Engineer: What kind of surface does this minibinder cover on its target, the DUF4412 domain-containing protein from Povalibacter?

The target sequence is MLRNTRVHWFAASLGMCAFFSGQALAADVYQGTVKFKNAAGKPVTATLVITLDKAMAEEDRKAVAEQVKANPDSAKSVLAGKPQLGTIQAEDRSVPIRFASVTPMDNGDSVIVISDEPMGFLGGSKKSKKGFDLTYAMISTKASGPGKGEIGPAAKIKWMDSGAPAPVRYDNQIVWIEDVTKTPKP

The starting binder is MSLDDEFYTLYIKLQNKFWAKDNDIYPDILSSEKYEYFEYIDKKDIKGAKKIIKKFKKYYKEHFG

Predicted structure:
């Protein structure tokens, strides 16, 4: 079943929902190209898609940092207790976003997203070492032209006092994200 | 603002600026030196950590200053 299957009767329903525009959920969708070795050690080029359905409030980001600072080994369980904000997807793998930060920059946005689940197949690693059980992605968009980024499919993350999360080390090589684009909102 | 916050703010700023210029060399360098920064912090070598911050400020001045 292809995702581009024509369902025009759904489009008529969506057209009616479009008349209710006060609740149009404008997900932020970013995509880029990643190159990595899969679990079998073979090179793969794939599309990485980051979908943010919801923003994360500053106080929620700071609460995560405070909880993890009190118990650094708790990062995965703290994040798992947070609402899902979106997804990080490549090939048939999808992991939930539990932490997100979008910061405006001069020529676009800086976006950081974290999952409480690793995407091990992206680094070629079959199993993460202890403490490398999160996915971290950082992207930079441009107002004109493609952006860039990085993804650590198995990362160790330290939260700063400000609440900002830093990927202090990856269990694998960094997977660079090329040709990052943001889907325009209607 | 802690030393780590100062460092990471500068790191993010530099990465975004080099990516905006389509530079592929410095993002790799910055990421590697970020690992060194946190290794210095883990060893409580504050002088080493501050040297990395100074190096990042130099990169900023040379390329974007």
């Amino acid at each position: 079943m292809l995702r581009n299957t024509r369902v025009h009767w759904f489009a008529a329903s969506l057209g009616m929902c479009a008349f209710f525009s006060g609740q149009a959920l404008a997900a932020d969708v970013y995509q880029g190209t990643v190159k990595f070795k899969n679990a079998a050690g073979k090179p793969v080029t794939a599309t990485l898609v980051i979908t943010l359905d919801k923003a994360m409030a500053e106080e929620d980001r700071k609460a995560v940092a405070e909880q993890v600072k009190a118990n650094p080994d708790s990062a995965k369980s703290v994040l798992a207790g947070k609402p899902q904000l979106g997804t990080i997807q490549a090939e048939d793998r999808s992991v939930p976003i539990r932490f997100a930060s979008v910061t405006p920059m001069d020529n676009g946005d800086s976006v950081i997203v974290i999952s409480d689940e690793p995407m091990g197949f992206l680094g070629g690693s079959k199993k993460s070492k202890k403490g490398f059980d999160l996915t971290y992605a950082m992207i930079s968009t441009k107002a004109s032209g493609p952006g860039k980024g990085e993804i650590g499919p198995a990362a160790k993350i330290k939260w700063m006092d400000s609440g900002a999360p830093a990927p202090v080390r990856y269990d694998n090589q960094i997977v660079w994200i090329e040709d990052v684009t943001k889907t325009p909102k209607p | 603002m802690s030393l780590d916050d100062e460092f990471y703010t500068l790191y993010i700023k530099l990465q975004n600026k080099f990516w905006a210029k389509d530079n592929d060399i410095y993002p790799d360098i910055l990421s590697s030196e970020k690992y060194e920064y946190f290794e210095y912090i883990d060893k409580k070598d504050i002088k080493g950590a501050k040297k990395i911050i100074k190096k990042f400020k130099k990169y900023y001045k040379e390329h974007f200053g």

Analyst: It covers a face of strands and adjoining loops, where methionines, a proline and a tryptophan lie among charged side chains. The structures and outcomes are all computed, and no binding has been measured.

The binder's first helix runs across the target's Met160, Pro167, Met138 and Ser140. The loop that follows meets the target's Lys142 and Lys148, and the second helix reaches its Trp176, Val168 and Arg169. Substitutions are always in the binder, and each mutant is compared with the template, meaning the best design so far.

Engineer: What happens with p.Trp19Glu, p.Asp24Gln and p.Asp28Leu together?

Analyst: Predicted binding is greatly reduced, and the mutant has no reliable placement on the target. In the template, Trp19 of the first helix lies against the target's Met138, Ser140, Lys148, Gly149, Glu150 and Trp176. Glutamate would replace that broad ring with a negative charge near Glu150. In the loop, a neutral glutamine cannot keep Asp24's salt bridge to the target's Lys148, while Asp28 in the second helix only grazes Trp176. The tryptophan is a likely cause, but the effects cannot be separated here.

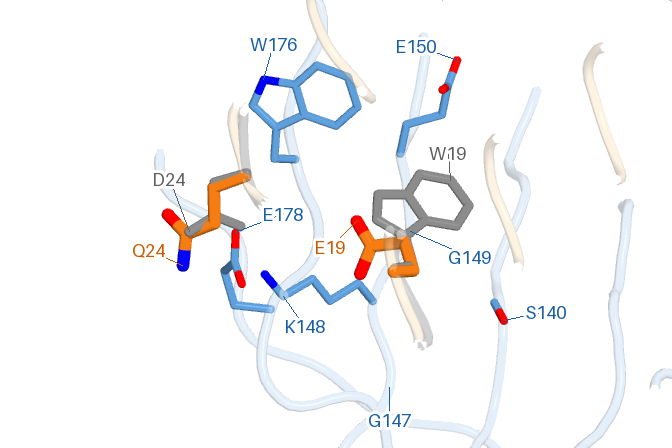
Substitutions p.Trp19Glu and p.Asp24Gln laid onto the template's pose near target Lys148, Glu150, Trp176 and Glu178, with old side chains gray, new ones orange and target residues blue. The close-ups each come from a single predicted structure, whose polar contacts are dashed; a bond that most other predictions lack is treated as absent in the text.

Engineer: How about p.Asn16Tyr, p.Ala20Glu and p.Pro27Ile?

Analyst: This mutant shows sharply reduced predicted binding. Asn16, in the first helix, hydrogen-bonds to the target's Ser110 and Ser140. Tyrosine still touches Met105 but bonds to the backbone of Gly108 and Thr141 instead. Glu20 bonds to the target's Asn107, whereas the Ala20 backbone bonded to Lys142. In the second helix, Ile27 hardly reaches the target's Trp176, on which the proline rested. The binder's Ser31 picks up Trp176, but Trp19 loses both it and Glu150. The larger side chains may disturb how Trp19 sits, though none can be singled out.

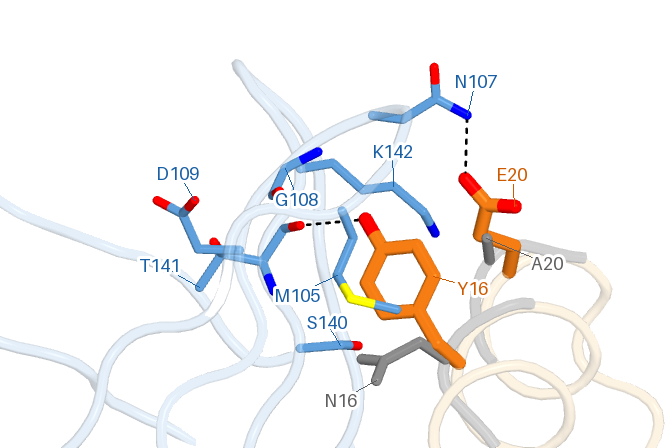
Substitutions p.Asn16Tyr and p.Ala20Glu beside target Met105, Asn107, Gly108, Ser140, Thr141 and Lys142.

Engineer: And p.Ile12Glu, p.Trp19Ala and p.Asp28Lys?

Analyst: Predicted binding is heavily reduced, with no dependable pose. Ile12, in the first helix, normally leans on the target's Met138, and glutamate is a poor partner for that nonpolar side chain. Alanine at 19 removes the entire ring, and lysine reverses the charge at the edge of the site. Stripping nonpolar cover from around Met138 could explain the result, but the blame cannot be divided.

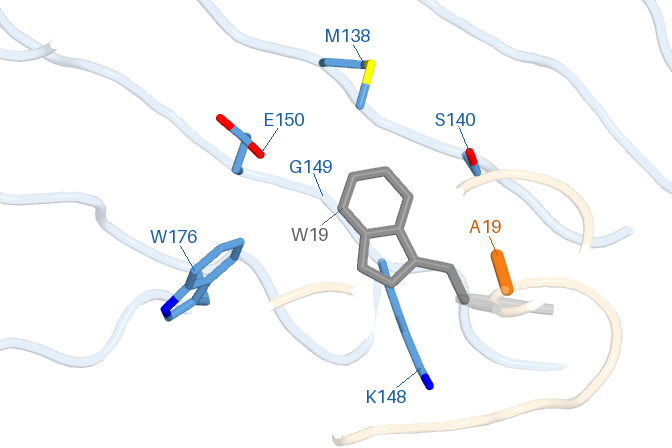
Substitution p.Trp19Ala with target Met138, Ser140, Lys148, Gly149, Glu150 and Trp176.

Engineer: What does p.Trp19Phe do alone?

Analyst: It greatly reduces predicted binding, and again no pose can be trusted. This time the position is isolated. Phenylalanine is aromatic but smaller, and probably cannot span the patch from the target's Met138 to Lys148 as tryptophan's fused rings do. That need for size would also fit the glutamate and alanine mutants.

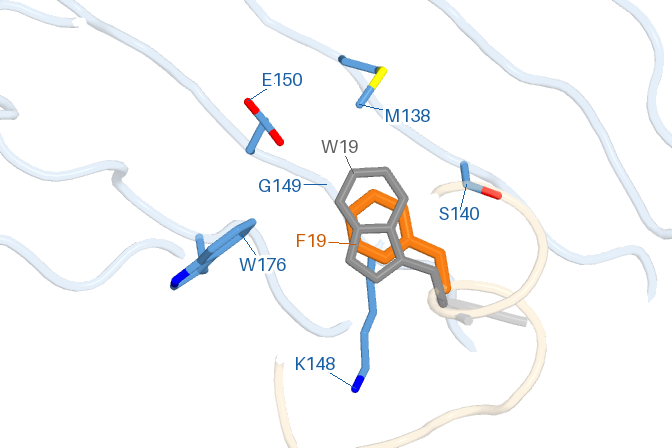
Substitution p.Trp19Phe laid onto the template's pose among target Met138, Ser140, Lys148, Glu150 and Trp176.

Engineer: What about p.Tyr8Phe?

Analyst: Predicted binding is improved, and this mutant becomes the template. Tyr8, early in the first helix, sits against the target's Met160, Pro165, Ala166 and Pro167, with hydrogen bonds to Tyr136 and the Pro165 backbone. Phenylalanine gives up those bonds, keeps the packing and adds Ala164. Elsewhere, the binder's Asp22 loses its salt bridge to Lys142. Burying a hydroxyl means stripping its water, so the bonds may not have repaid that cost in this largely nonpolar pocket.

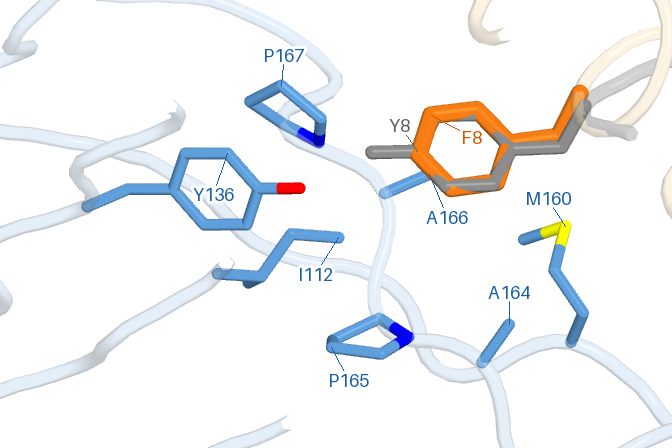
Substitution p.Tyr8Phe among target Tyr136, Met160, Ala164, Pro165, Ala166 and Pro167.

Engineer: How does p.Asn16His compare with that template?

Analyst: Predicted binding is essentially unchanged, so the template stays. Histidine keeps the contact with the target's Met105 and the hydrogen bond to Ser140, drops the bond to Ser110, and lies against Gly108. The binder's Phe8 trades Ala164 for Ile112 and its Tyr11 settles on Met138, while its Asp5 loses some hold on Met160 and Asp161. Histidine, like asparagine, can donate and accept hydrogen bonds, and the gains and losses seem to cancel.

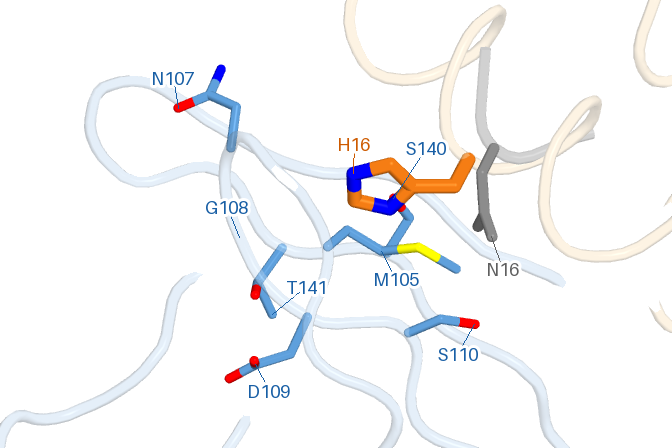
Substitution p.Asn16His near target Met105, Asn107, Gly108, Ser110 and Ser140.

Engineer: What comes of p.Phe8Met, p.Gln15Pro and p.Tyr35Phe?

Analyst: A large reduction in predicted binding, without a credible pose. Methionine replaces the rigid ring beside the target's Pro165 and Pro167 with a flexible chain. Gln15 touches the target's Met138 from inside the first helix, where proline would break the backbone hydrogen bonding. Tyr35, on the second helix against the target's Val168 and Arg169, loses only its hydroxyl. Proline is the natural suspect, but it is not isolated.

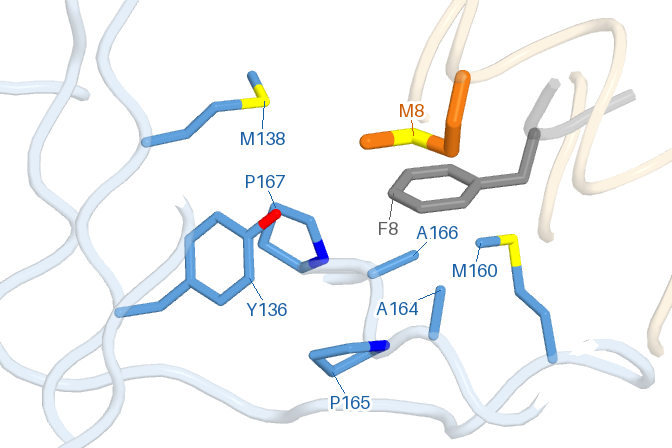
Substitution p.Phe8Met with target Met138, Met160, Pro165, Ala166 and Pro167.

Engineer: And p.Phe8Tyr with p.Trp19Phe and p.Tyr35Ala?

Analyst: Here predicted binding is severely reduced, and the binder's position is uncertain. The mutant restores the less favored hydroxyl at 8, shrinks the ring at 19, and removes the ring that covers the target's Val168 and Arg169. Since p.Trp19Phe was enough to undo the pose earlier, this says little about Tyr35.

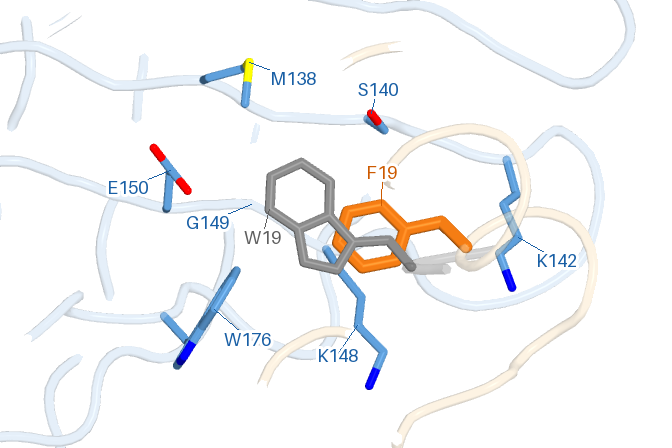
Substitution p.Trp19Phe beside target Met138, Ser140, Lys148, Glu150 and Trp176.

Engineer: What is the effect of p.Asp5Ser?

Analyst: Predicted binding is strongly reduced. Near the start of the first helix, Asp5 touches the target's Met160, Asp161 and Ser162, bonding to the Asp161 backbone and to both the backbone and side chain of Ser162. Serine keeps only the Asp161 backbone bond. The binder shifts, and its Asp22 loses a salt bridge to Lys148. The carboxylate's grip on this target loop apparently outweighs any repulsion from Asp161.

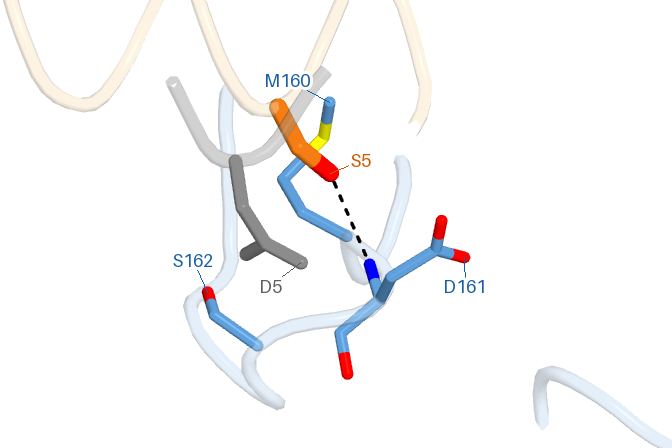
Substitution p.Asp5Ser beside target Met160, Asp161 and Ser162.

Engineer: How does p.Asp22Asn fare?

Analyst: Predicted binding is much reduced, leaving no convincing pose. In the template, Asp22 in the binder's loop lies against the target's Lys148 and pairs with its charge. Asparagine has nearly the same shape but is neutral, so attraction to the lysines on this edge may matter. The contacts alone do not explain so large an effect.

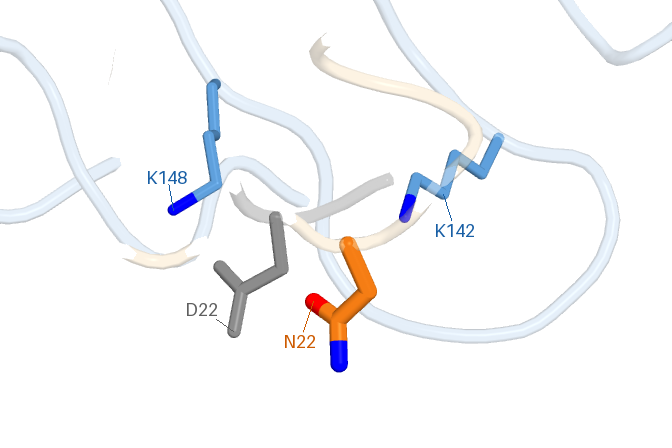
Substitution p.Asp22Asn near target Lys142 and Lys148.

Engineer: What about p.Asp4Tyr, p.Asp5Ser and p.Ile41Glu?

Analyst: Together they leave predicted binding greatly reduced. At the start of the first helix, Tyr4 touches the target's Met160 and Ala164 but lacks Asp4's salt bridge to Lys158, and Ser5 holds no lasting contact. On the second helix, Glu41 meets Met160, where isoleucine only brushed Lys158. The binder moves, drawing Phe8 away from the target's Ala164, Pro165 and Ala166 toward Ile112 and Met138. As p.Asp5Ser is damaging alone, the other substitutions cannot be judged.

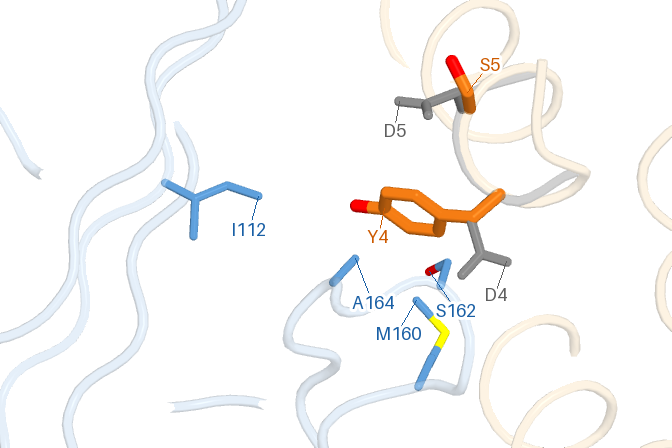
Substitutions p.Asp4Tyr and p.Asp5Ser, with the old binder laid onto the new pose, near target Ile112, Met160, Ser162 and Ala164.

Engineer: And p.Asn16Glu?

Analyst: That reduces predicted binding by a wide margin. Glutamate loses asparagine's bonds to the target's Ser110 and Ser140 and its contact with Met105, only skimming Ser140 and Lys142. The pose shifts, and the binder's Asp4 parts from Lys158. Given that histidine is tolerated, this spot seems to suit a neutral polar group better than a charge that cannot donate hydrogen bonds.

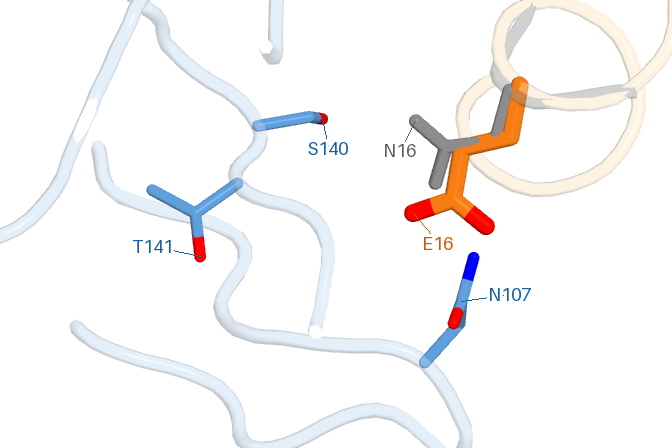
Substitution p.Asn16Glu, with the old binder laid onto the new pose, near target Asn107, Ser140 and Thr141.

Engineer: What does p.Glu39Ala do?

Analyst: Predicted binding is considerably reduced. Glu39, on the second helix, forms a salt bridge with the target's Arg169, while alanine makes no stable contact. The first helix loosens too, with Phe8 losing Ala164, Gln15 losing Met138 and Trp19 losing Glu150. The charge pair may therefore help seat the whole binder.

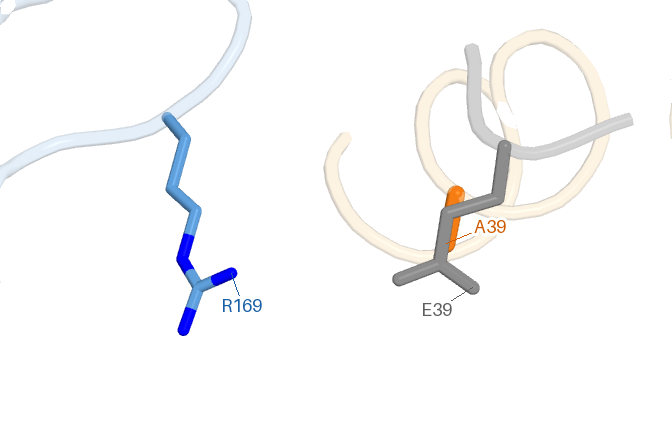
Substitution p.Glu39Ala opposite target Arg169.

Engineer: How about p.Pro27Lys?

Analyst: Predicted binding ends up far reduced. Lysine still touches the target's Trp176 and adds a salt bridge to Glu178, and the binder's Tyr11 gains a hydrogen bond to Glu150. Yet Phe8, Gln15 and Trp19 lose the same contacts as in the previous mutant. Proline's rigid ring may shape the start of the second helix, which would also fit the isoleucine mutant. An added salt bridge does not guarantee a better interface.

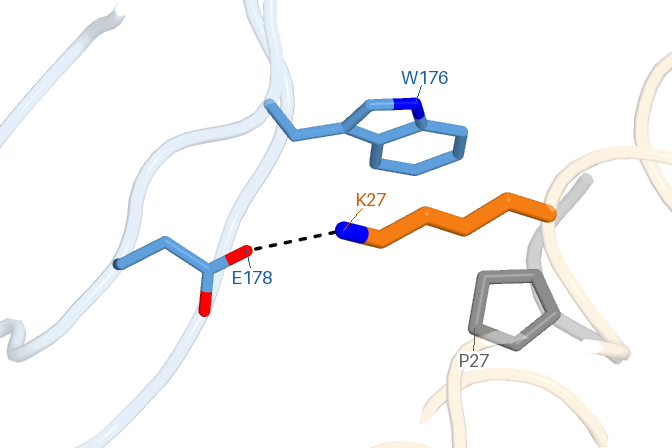
Substitution p.Pro27Lys beside target Trp176 and Glu178.

Engineer: And p.Tyr11Pro?

Analyst: Predicted binding is drastically reduced, with no well-defined pose. Tyr11 has only marginal contact with the target's Met138 and Glu150, so lost packing explains little. More likely, proline distorts the middle of the helix that carries Phe8 and Trp19.

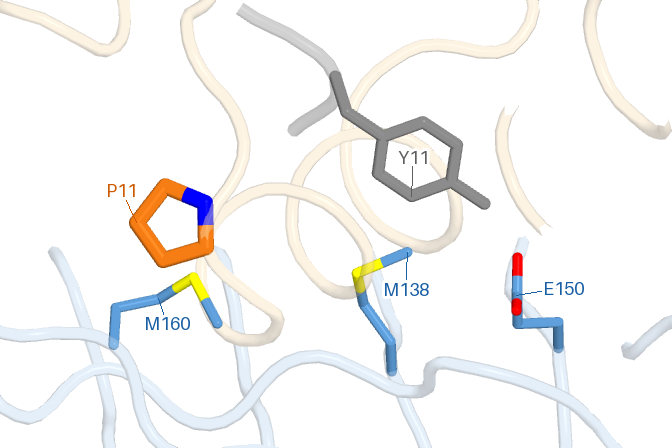
Substitution p.Tyr11Pro laid onto the template's pose near target Met138, Glu150 and Met160.

Engineer: What happens with p.Asn16His, p.Asp28Glu and p.Glu39Asp?

Analyst: Predicted binding is improved, and all these substitutions enter the template. His16 lies against the target's Met105, Gly108 and Ser140, keeping the Ser140 bond and replacing the Ser110 bond with one to the Asn107 backbone. The longer Glu28 rests on Trp176, which aspartate scarcely reached, and Asp39 preserves the Arg169 salt bridge.

The binder's Phe8, Tyr11 and Lys34 gain packing on Ile112, Met138 and Pro167, respectively. Its Ile12 leaves Met138, and its Asp22 loses the Lys148 salt bridge, so that particular pair is not indispensable. Histidine alone made no clear difference, which points to the acidic substitutions or to the combination.

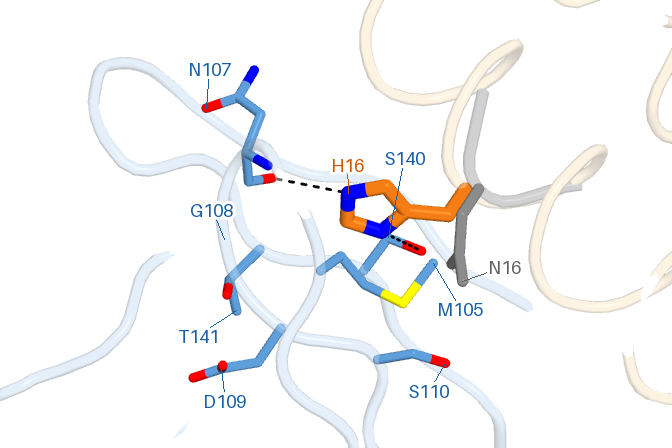
Substitution p.Asn16His with target Met105, Asn107, Gly108, Ser110 and Ser140.

Engineer: Which design is best overall?

Analyst: That mutant, carrying p.Tyr8Phe, p.Asn16His, p.Asp28Glu and p.Glu39Asp. Its predicted binding is greatly improved over the start, and its interface is modelled with confidence.

Its sequence is MSLDDEFFTLYIKLQHKFWAKDNDIYPEILSSEKYEYFDYIDKKDIKGAKKIIKKFKKYYKEHFG

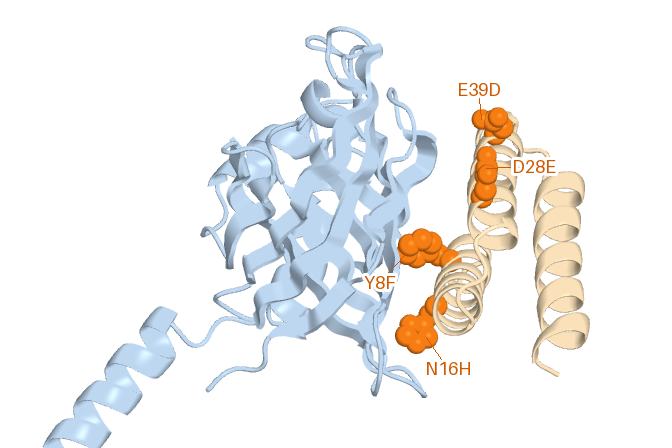
The whole final complex, with the target pale blue, the binder pale orange and side chains that differ from the start as orange spheres.

Engineer: So what does this target want from a binder?

Analyst: The predictions favor an unbroken first helix with aromatic anchors: phenylalanine at 8 against the target's Ala164 to Pro167, and tryptophan at 19 between its Met138 and Trp176. Position 16 suits asparagine or histidine, bonding to the target's Ser140.

Around these, they favor aspartate at 5 for the target's Ser162, aspartate at 22 near Lys148, proline at 27 on Trp176, and either acidic residue at 39 for Arg169. The best design also has Glu28 on Trp176, Asp4 and Asp24 paired with Lys158 and Lys148, and Tyr35 and Phe38 covering Val168, though their separate contributions are unknown.

They disfavor a smaller side chain at 19, proline within the first helix, glutamate at 16, lysine at 27, and removing the negative charge at 5, 22 or 39.